Student: The target is a bacterial polymerase beta nucleotidyltransferase domain-containing protein.

Target sequence: MNPEMTEQQDYSRFIRAWRERISAREKYLSDCRKRAYRQAQKAVSTLQKEYGIKKAFLFGSLLDKNRFTDRSDIDLAVEGLEKAALFEAIGRLSQLGQFHIDILPWEDCKHSLKKEILLNGKLIYENSR

Starting nanobody, numbered sequentially: QVQLVESGGSLVQPGGSLRLSCAASGRSFRLPVMGWFRQAPGKEREFVAAIFWFDDSTNYADSAKGRFTLSRDNTKNTVYLQMNSLKPDDTAVYYCAALGYDTDDDDNILEEYWGQGTQVTVSS

A model of the two together, with the target as the first chain:
Amino acid sequence: MNPEMTEQQDYSRFIRAWRERISAREKYLSDCRKRAYRQAQKAVSTLQKEYGIKKAFLFGSLLDKNRFTDRSDIDLAVEGLEKAALFEAIGRLSQLGQFHIDILPWEDCKHSLKKEILLNGKLIYENSR
Amino acid sequence: QVQLVESGGSLVQPGGSLRLSCAASGRSFRLPVMGWFRQAPGKEREFVAAIFWFDDSTNYADSAKGRFTLSRDNTKNTVYLQMNSLKPDDTAVYYCAALGYDTDDDDNILEEYWGQGTQVTVSS
Repeated sequence: MNPEMTEQQDYSRFIRAWRERISAREKYLSDCRKRAYRQAQKAVSTLQKEYGIKKAFLFGSLLDKNRFTDRSDIDLAVEGLEKAALFEAIGRLSQLGQFHIDILPWEDCKHSLKKEILLNGKLIYENSR
Repeated sequence: QVQLVESGGSLVQPGGSLRLSCAASGRSFRLPVMGWFRQAPGKEREFVAAIFWFDDSTNYADSAKGRFTLSRDNTKNTVYLQMNSLKPDDTAVYYCAALGYDTDDDDNILEEYWGQGTQVTVSS
């Protein structure tokens, strides 16, 4: 109830409103990222069951909250996917949720890209047989 | 660790125009919002305008609507306040303000940043 504190409260209410709006945006993006992770898990399960893949890595912006947006793709590097099935698989997997899924055949990756994915990506499926 | 530097404050006649700039510099930072406040002698600091990074939406105080335009350079961390039809009541120190955080951290703690201010004087 100190009158001298009113000055700071006047402009402080705008700063507080800024914080609230930013927090709401960050929660929205966090929820989007969780949905993208779930779609990626469904996609890899589908790849295992319907296409018989050997390995799948998740990489790209989904793994970095500072790069992820609600317009981001889900990036998968996939070993053991028949090349003739690639286009159909991309279409099939992108229908599993709100995010487009890009598939990069592991066998087509250059050495430098394979190193990057092994270092900073996430192995989410491997068939030991 | 972010520094905000204002520029563009000057003496102008009533009806004139000025363009204020605020450049943010630092290391590994992100500023989801930047804006302007002003403080006239003997008055409280008041909101002028703000722009949000994620949707480019802008908010203006009633005293600024129709006369001031806030914009952002998408390739820089710089905002501009174009002030037209200036009136003596616009005389104030104009402060750039921002909320930001370190992109190397996992936490969501937003820090409040202020510039040192730039003087705008509207007088004949």

Tutor: All structures and binding effects here are computed rather than measured, and may be mistaken.

Student: The first candidate mutates the binder's arginine 30 to proline, proline 32 to tryptophan and aspartate 55 to glutamate. On the target, Arg30 grazes Asn66, Pro32 rests against Ile22, and Asp55 forms a salt bridge with Arg21. Does it bind more or less avidly?

Tutor: Less avidly, the predictions suggest. Pro30 still grazes Asn66 and Glu55 keeps the bridge, but Trp32 hardly reaches Ile22. The binder's Phe54 gains contact with Ile22, while its Ser57 loses a hydrogen bond to Arg21. Tryptophan may be too bulky here, though no mutation is isolated. The starting design remains the template.

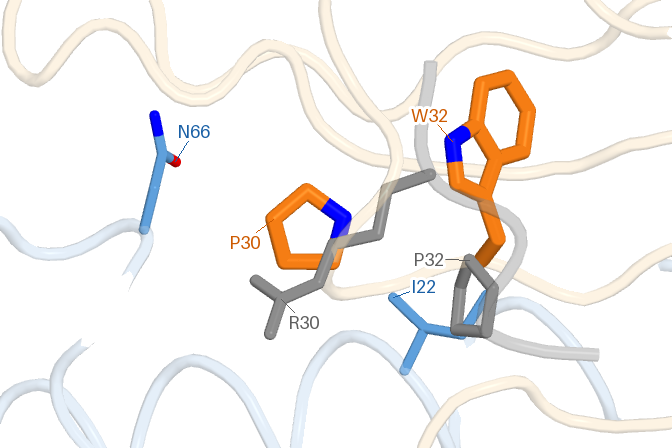
Proline 32 to tryptophan and arginine 30 to proline beside Ile22 and Asn66, with old side chains gray, new ones orange and target residues blue. Each close-up shows one of several predicted models, with close polar atoms joined by dashes; the description keeps to bonds found in a majority of the models.

Student: Tyr101, in the binder's CDR3 loop, hydrogen-bonds to the target's Glu26. Any benefit from tyrosine 101 to phenylalanine?

Tutor: Yes, a predicted benefit, and this becomes the template. Without its hydroxyl, the ring lies against the target's Ile22 and Glu26. The binder's Arg30 now hydrogen-bonds to Asn66 and forms a salt bridge with Glu26. Nonpolar packing, with arginine serving as the polar partner, probably outweighs the lost bond.

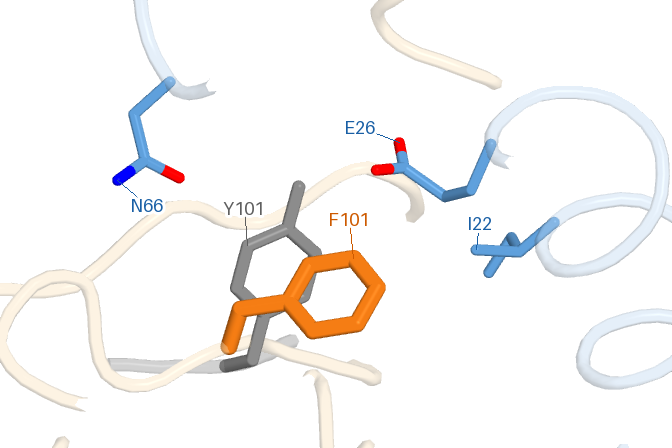
Tyrosine 101 to phenylalanine, with the target's Ile22, Glu26 and Asn66.

Student: How do arginine 30 to serine, glycine 35 to isoleucine and alanine 98 to methionine alter the interaction? Arg30 holds the target's Glu26 and Asn66, while the other two skim its Trp18.

Tutor: The predicted interaction is greatly diminished, and no reliable bound arrangement emerges, so new contacts can't be described. Losing arginine's reach or crowding two small positions could each contribute.

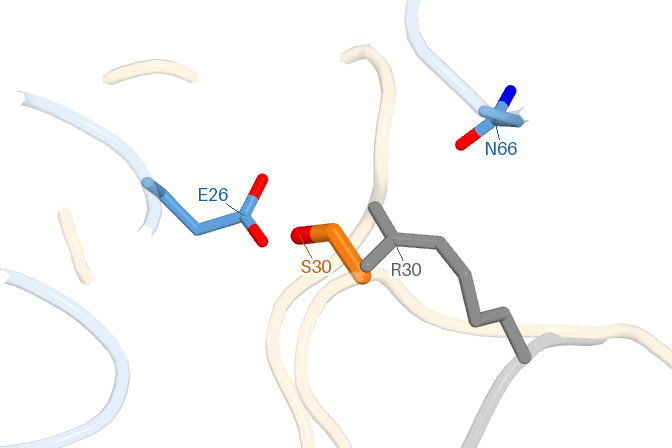
Arginine 30 to serine, overlaid on the template's pose, with the target's Glu26 and Asn66.

Student: Are serine 57 to glutamine, threonine 103 to glutamine and aspartate 106 to tyrosine deleterious together? Ser57 hydrogen-bonds to the target's Arg21, Thr103 touches its Asn66, and Asp106 has a backbone hydrogen bond with its Lys65.

Tutor: Yes, they are predicted to be deleterious. Gln57 preserves the Arg21 bond, but Gln103 and Tyr106 have no lasting hold on the target. CDR3's looser grip on the Lys65 and Asn66 loop may be the cause.

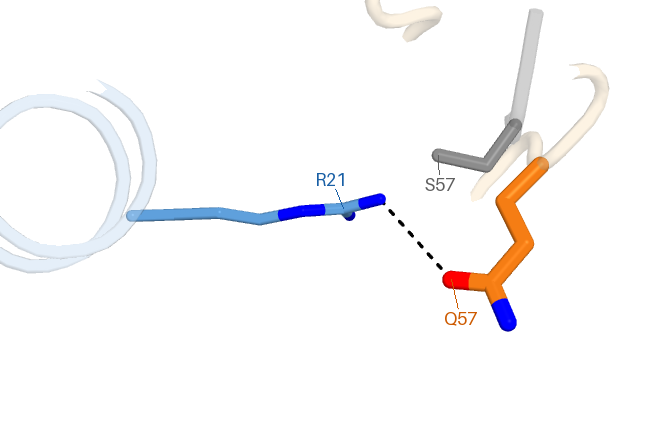
Serine 57 to glutamine, with the target's Arg21.

Student: Phe52, in CDR2, sits against the target's Trp18, Arg21 and Ile22. After phenylalanine 52 to tyrosine, is binding more or less avid?

Tutor: Apparently neither; predicted binding is about the same, and the template stays. Tyr52 retains only the Arg21 contact. The contacts don't explain why that costs so little.

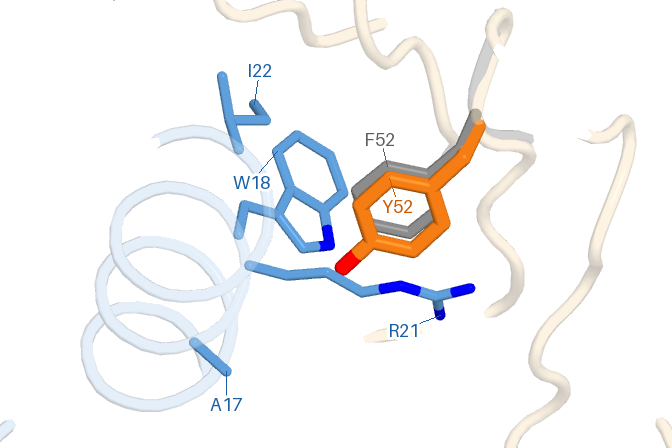
Phenylalanine 52 to tyrosine, with the target's Ala17, Trp18, Arg21 and Ile22.

Student: Any benefit from phenylalanine 101 to valine, replacing the ring that covers the target's Ile22 and Glu26?

Tutor: None; it's a predicted liability. Val101 makes no stable contact with the target. The binder also loses Arg30's bond to Asn66 and Glu112's salt bridge to Arg19. Valine is hydrophobic but probably too short to span this gap.

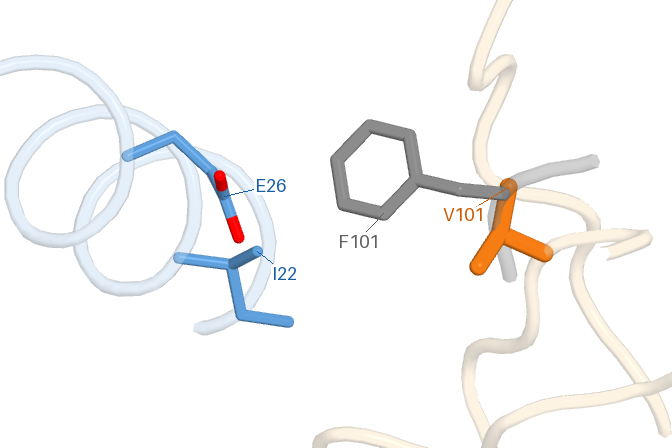
Phenylalanine 101 to valine, with the target's Ile22 and Glu26.

Student: Leu99, in CDR3, nestles among the target's Trp18, Arg19 and Ile22. What does leucine 99 to isoleucine do to the interaction?

Tutor: It diminishes it, according to the predictions. Ile99 reaches the same residues, but the binder's Phe52 and Phe101 both lose Ile22. Branching nearer the backbone probably disturbs the neighboring packing, so shape seems to matter as well as hydrophobicity.

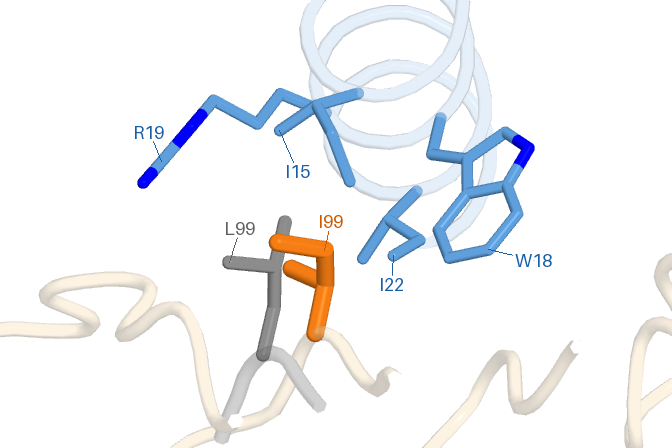
Leucine 99 to isoleucine, with the target's Ile15, Trp18, Arg19 and Ile22.

Student: Is arginine 30 to tyrosine deleterious? This is the CDR1 residue bonded to the target's Glu26 and Asn66.

Tutor: Yes, severely so in the predictions. Tyr30 merely brushes Glu26. The binder's Glu112 gains contact with Ile15, but Phe52 leaves Ile22, and Phe101 leaves both Ile22 and Glu26. A neutral ring cannot form the salt bridge, which may also steady the nearby packing.

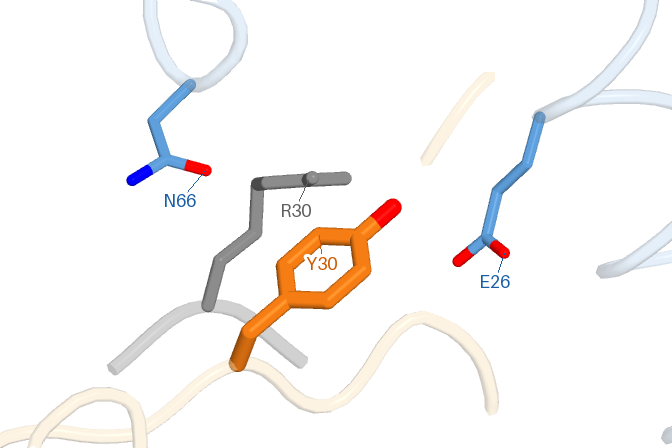
Arginine 30 to tyrosine, with the target's Glu26 and Asn66.

Student: Take arginine 30 to serine, phenylalanine 52 to tryptophan and aspartate 106 to glutamine. On the target, Arg30 holds Glu26 and Asn66, Phe52 meets Trp18, Arg21 and Ile22, and Asp106's backbone bonds to Lys65. More or less avid?

Tutor: Less avid, by prediction. Trp52 keeps its partners, but Ser30 loses its hold and Gln106 only skims Lys65. The binder's Val33 and Phe101 slip off Ile22, and Phe101 off Glu26 too. Losing arginine is a plausible cause, though the mutations can't be separated.

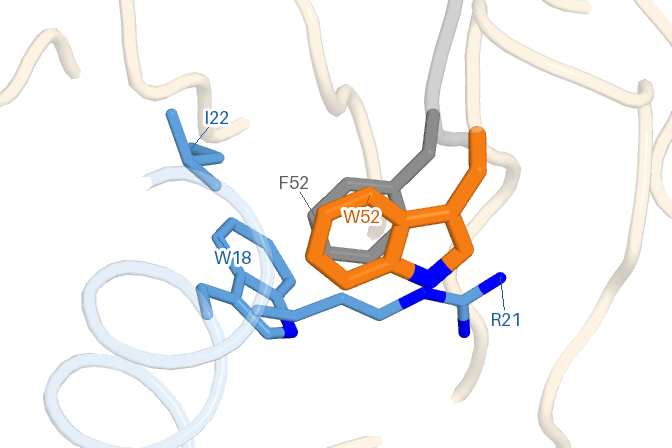
Phenylalanine 52 to tryptophan, with the target's Trp18, Arg21 and Ile22.

Student: Any benefit from arginine 30 to lysine, which keeps a positive charge at the position bonded to the target's Glu26 and Asn66?

Tutor: None; binding is expected to weaken. Lys30 loses the salt bridge and only grazes Asn66. The binder's Phe52 and Phe101 lose Ile22, and Leu110 loses its packing against Arg19. Arginine's broad guanidinium group can probably serve both partners in a way lysine's amine cannot.

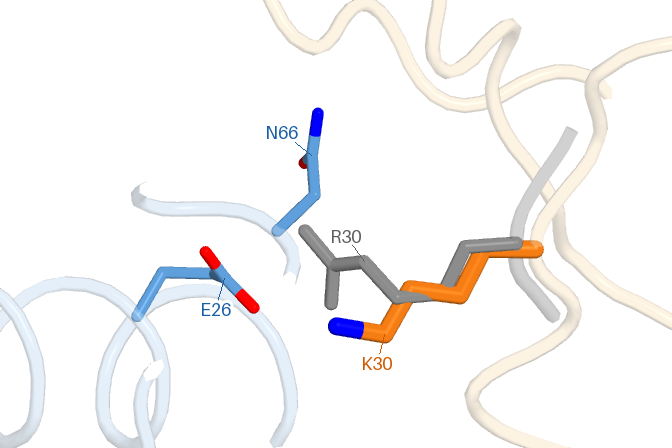
Arginine 30 to lysine, with the target's Glu26 and Asn66.

Student: Asp105, in CDR3, lightly touches the target's Lys65. How does aspartate 105 to glutamine alter the interaction?

Tutor: It leaves the predicted interaction essentially unaltered, so the template stands. Gln105 has no persistent contact, while the binder's Asp106 forms a salt bridge with Lys65. That neighboring acid may compensate.

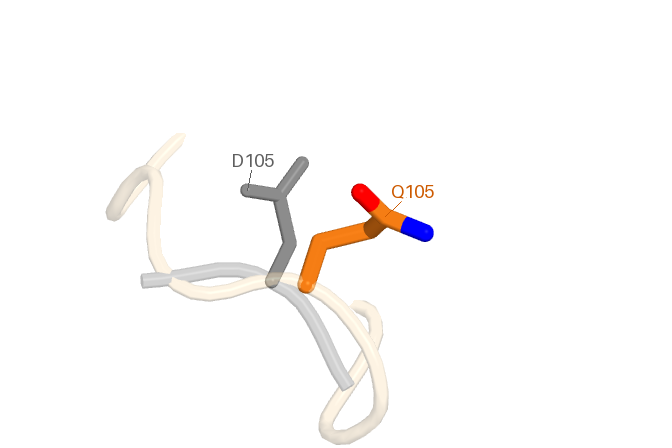
Aspartate 105 to glutamine, with no target residue near enough to draw.

Student: Are proline 32 to alanine, phenylalanine 54 to tryptophan and aspartate 106 to glutamate deleterious? On the target, Pro32 touches Ile22, Phe54 lies against Arg21 and Arg25, and Asp106's backbone bonds to Lys65.

Tutor: No, they are predicted to be advantageous, and this becomes the template. Ala32 keeps Ile22, Trp54 covers it along with both arginines, and Glu106 only grazes Lys65. Elsewhere in the binder, Asp105 gains a backbone bond to Lys65, Phe47 meets Trp18, and Arg30 nestles against Asn66, though Phe52 loses Ile22 and Asn108 its bond to Lys65. Tryptophan's wider ring may suit the flanking arginines, but credit belongs to the whole set.

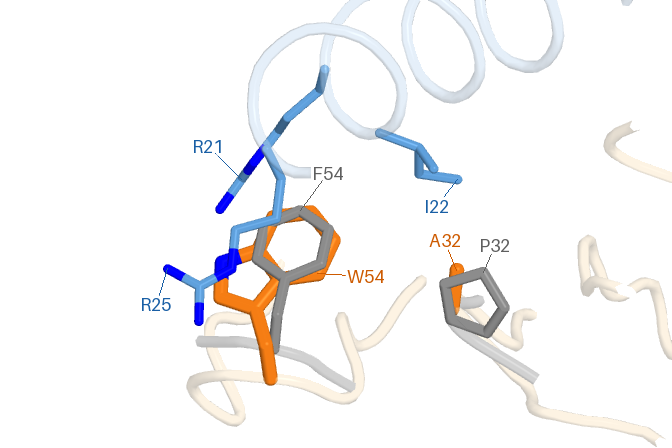
Phenylalanine 54 to tryptophan and proline 32 to alanine, with the target's Arg21, Ile22 and Arg25.

Student: Consider arginine 30 to lysine, phenylalanine 52 to isoleucine and asparagine 108 to leucine. On the target, Arg30 holds Glu26 and Asn66, Phe52 meets Trp18 and Arg21, and Asn108 skims Glu26 and Lys65. Does this bind more or less avidly?

Tutor: Far less avidly, the predictions indicate. Lys30 bridges to Glu26 this time but misses Asn66, Ile52 loses Trp18, and Leu108 leans on Lys65. The binder's Thr103 and Asp105 lose their backbone bonds to Asn66 and Lys65, and Leu99 loses Arg19. Several modest losses probably add up.

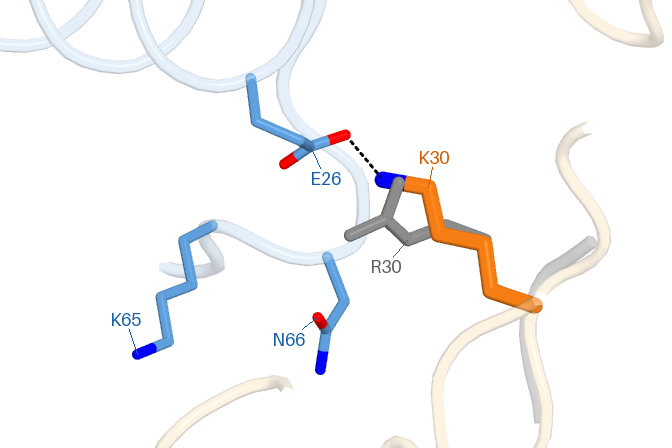
Arginine 30 to lysine, with the target's Glu26, Lys65 and Asn66.

Student: Any benefit from phenylalanine 101 to asparagine, aspartate 105 to arginine and leucine 110 to aspartate? On the target, Phe101 covers Ile22 and Glu26, Asp105's backbone bonds to Lys65, and Leu110 rests against Arg19 and Ile22, with a backbone bond to Arg19.

Tutor: None; they're a large predicted liability. Asn101 and Arg105 lose hold of the target. Asp110 keeps the backbone bond but puts a negative charge near Glu26. The binder's Arg30 loses its salt bridge, Val33 loses Ile22, and Phe47 loses Trp18. Uncovering Ile22 and adding repulsion could both contribute.

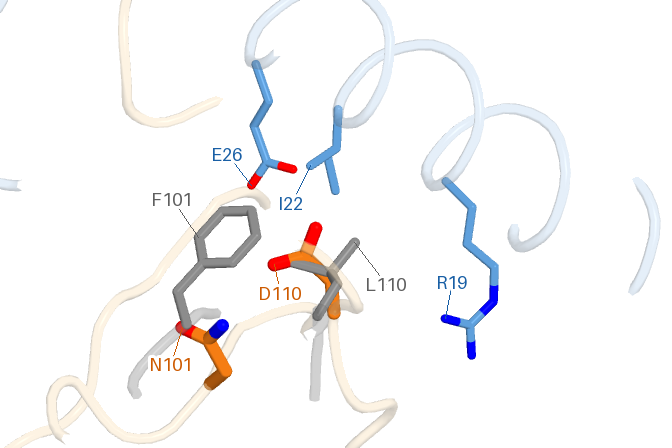
Leucine 110 to aspartate and phenylalanine 101 to asparagine, with the target's Arg19, Ile22 and Glu26.

Student: How does leucine 99 to arginine alter the interaction? The leucine sits among the target's Trp18, Arg19 and Ile22.

Tutor: The predicted interaction is sharply diminished. Arg99 still touches Trp18, but loses Ile22 and brings a positive charge beside Arg19. The binder's Leu110 backbone bond and Glu112 salt bridge to Arg19 vanish, as does Asp105's bond to Lys65. Repulsion within a largely hydrophobic patch is the likely reason.

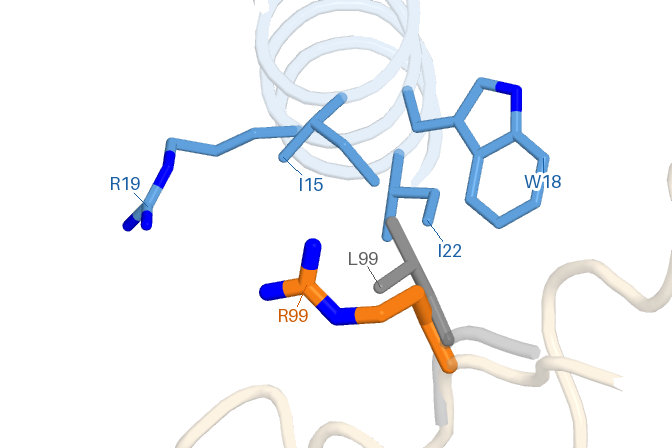
Leucine 99 to arginine, with the target's Ile15, Trp18, Arg19 and Ile22.

Student: Which design comes out best overall?

Tutor: The template carrying tyrosine 101 to phenylalanine, proline 32 to alanine, phenylalanine 54 to tryptophan and aspartate 106 to glutamate. It is predicted to bind far better than the starting design, with moderate confidence in the modelled interface.

Its sequence: QVQLVESGGSLVQPGGSLRLSCAASGRSFRLAVMGWFRQAPGKEREFVAAIFWWDDSTNYADSAKGRFTLSRDNTKNTVYLQMNSLKPDDTAVYYCAALGFDTDDEDNILEEYWGQGTQVTVSS

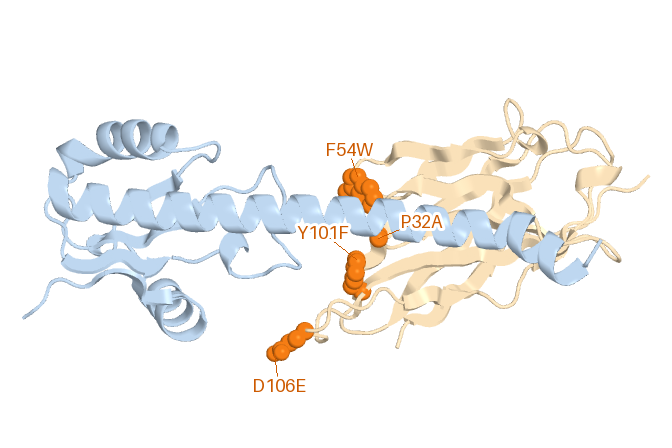
The whole final complex, with the target pale blue, the binder pale orange and side chains that differ from the start as orange spheres.

Student: What does this target want from a binder?

Tutor: The predictions favor hydrophobic cover for its helical face. The binder's framework residues Phe37, Phe47 and Trp114, never mutated here, cover the patch formed by Tyr11, Phe14, Ile15 and Trp18. Around the target's Ile22, the favored binder residues are leucine at 99, phenylalanine at 101 and Leu110, with Ala32 and Trp54 supported only as part of a set. Position 52 accepts phenylalanine or tyrosine.

At the polar edges, they favor the binder's Arg30, which engages both Glu26 and Asn66. Its Asp55 and Glu112 pair with the target's Arg21 and Arg19, and the CDR3 backbone holds Lys65 and Asn66.

They argue against replacing Arg30, even with lysine, shrinking residue 101, or putting isoleucine or a positive charge at 99. More tentatively, they discourage an acid at 110 and added bulk at 32, 35 or 98.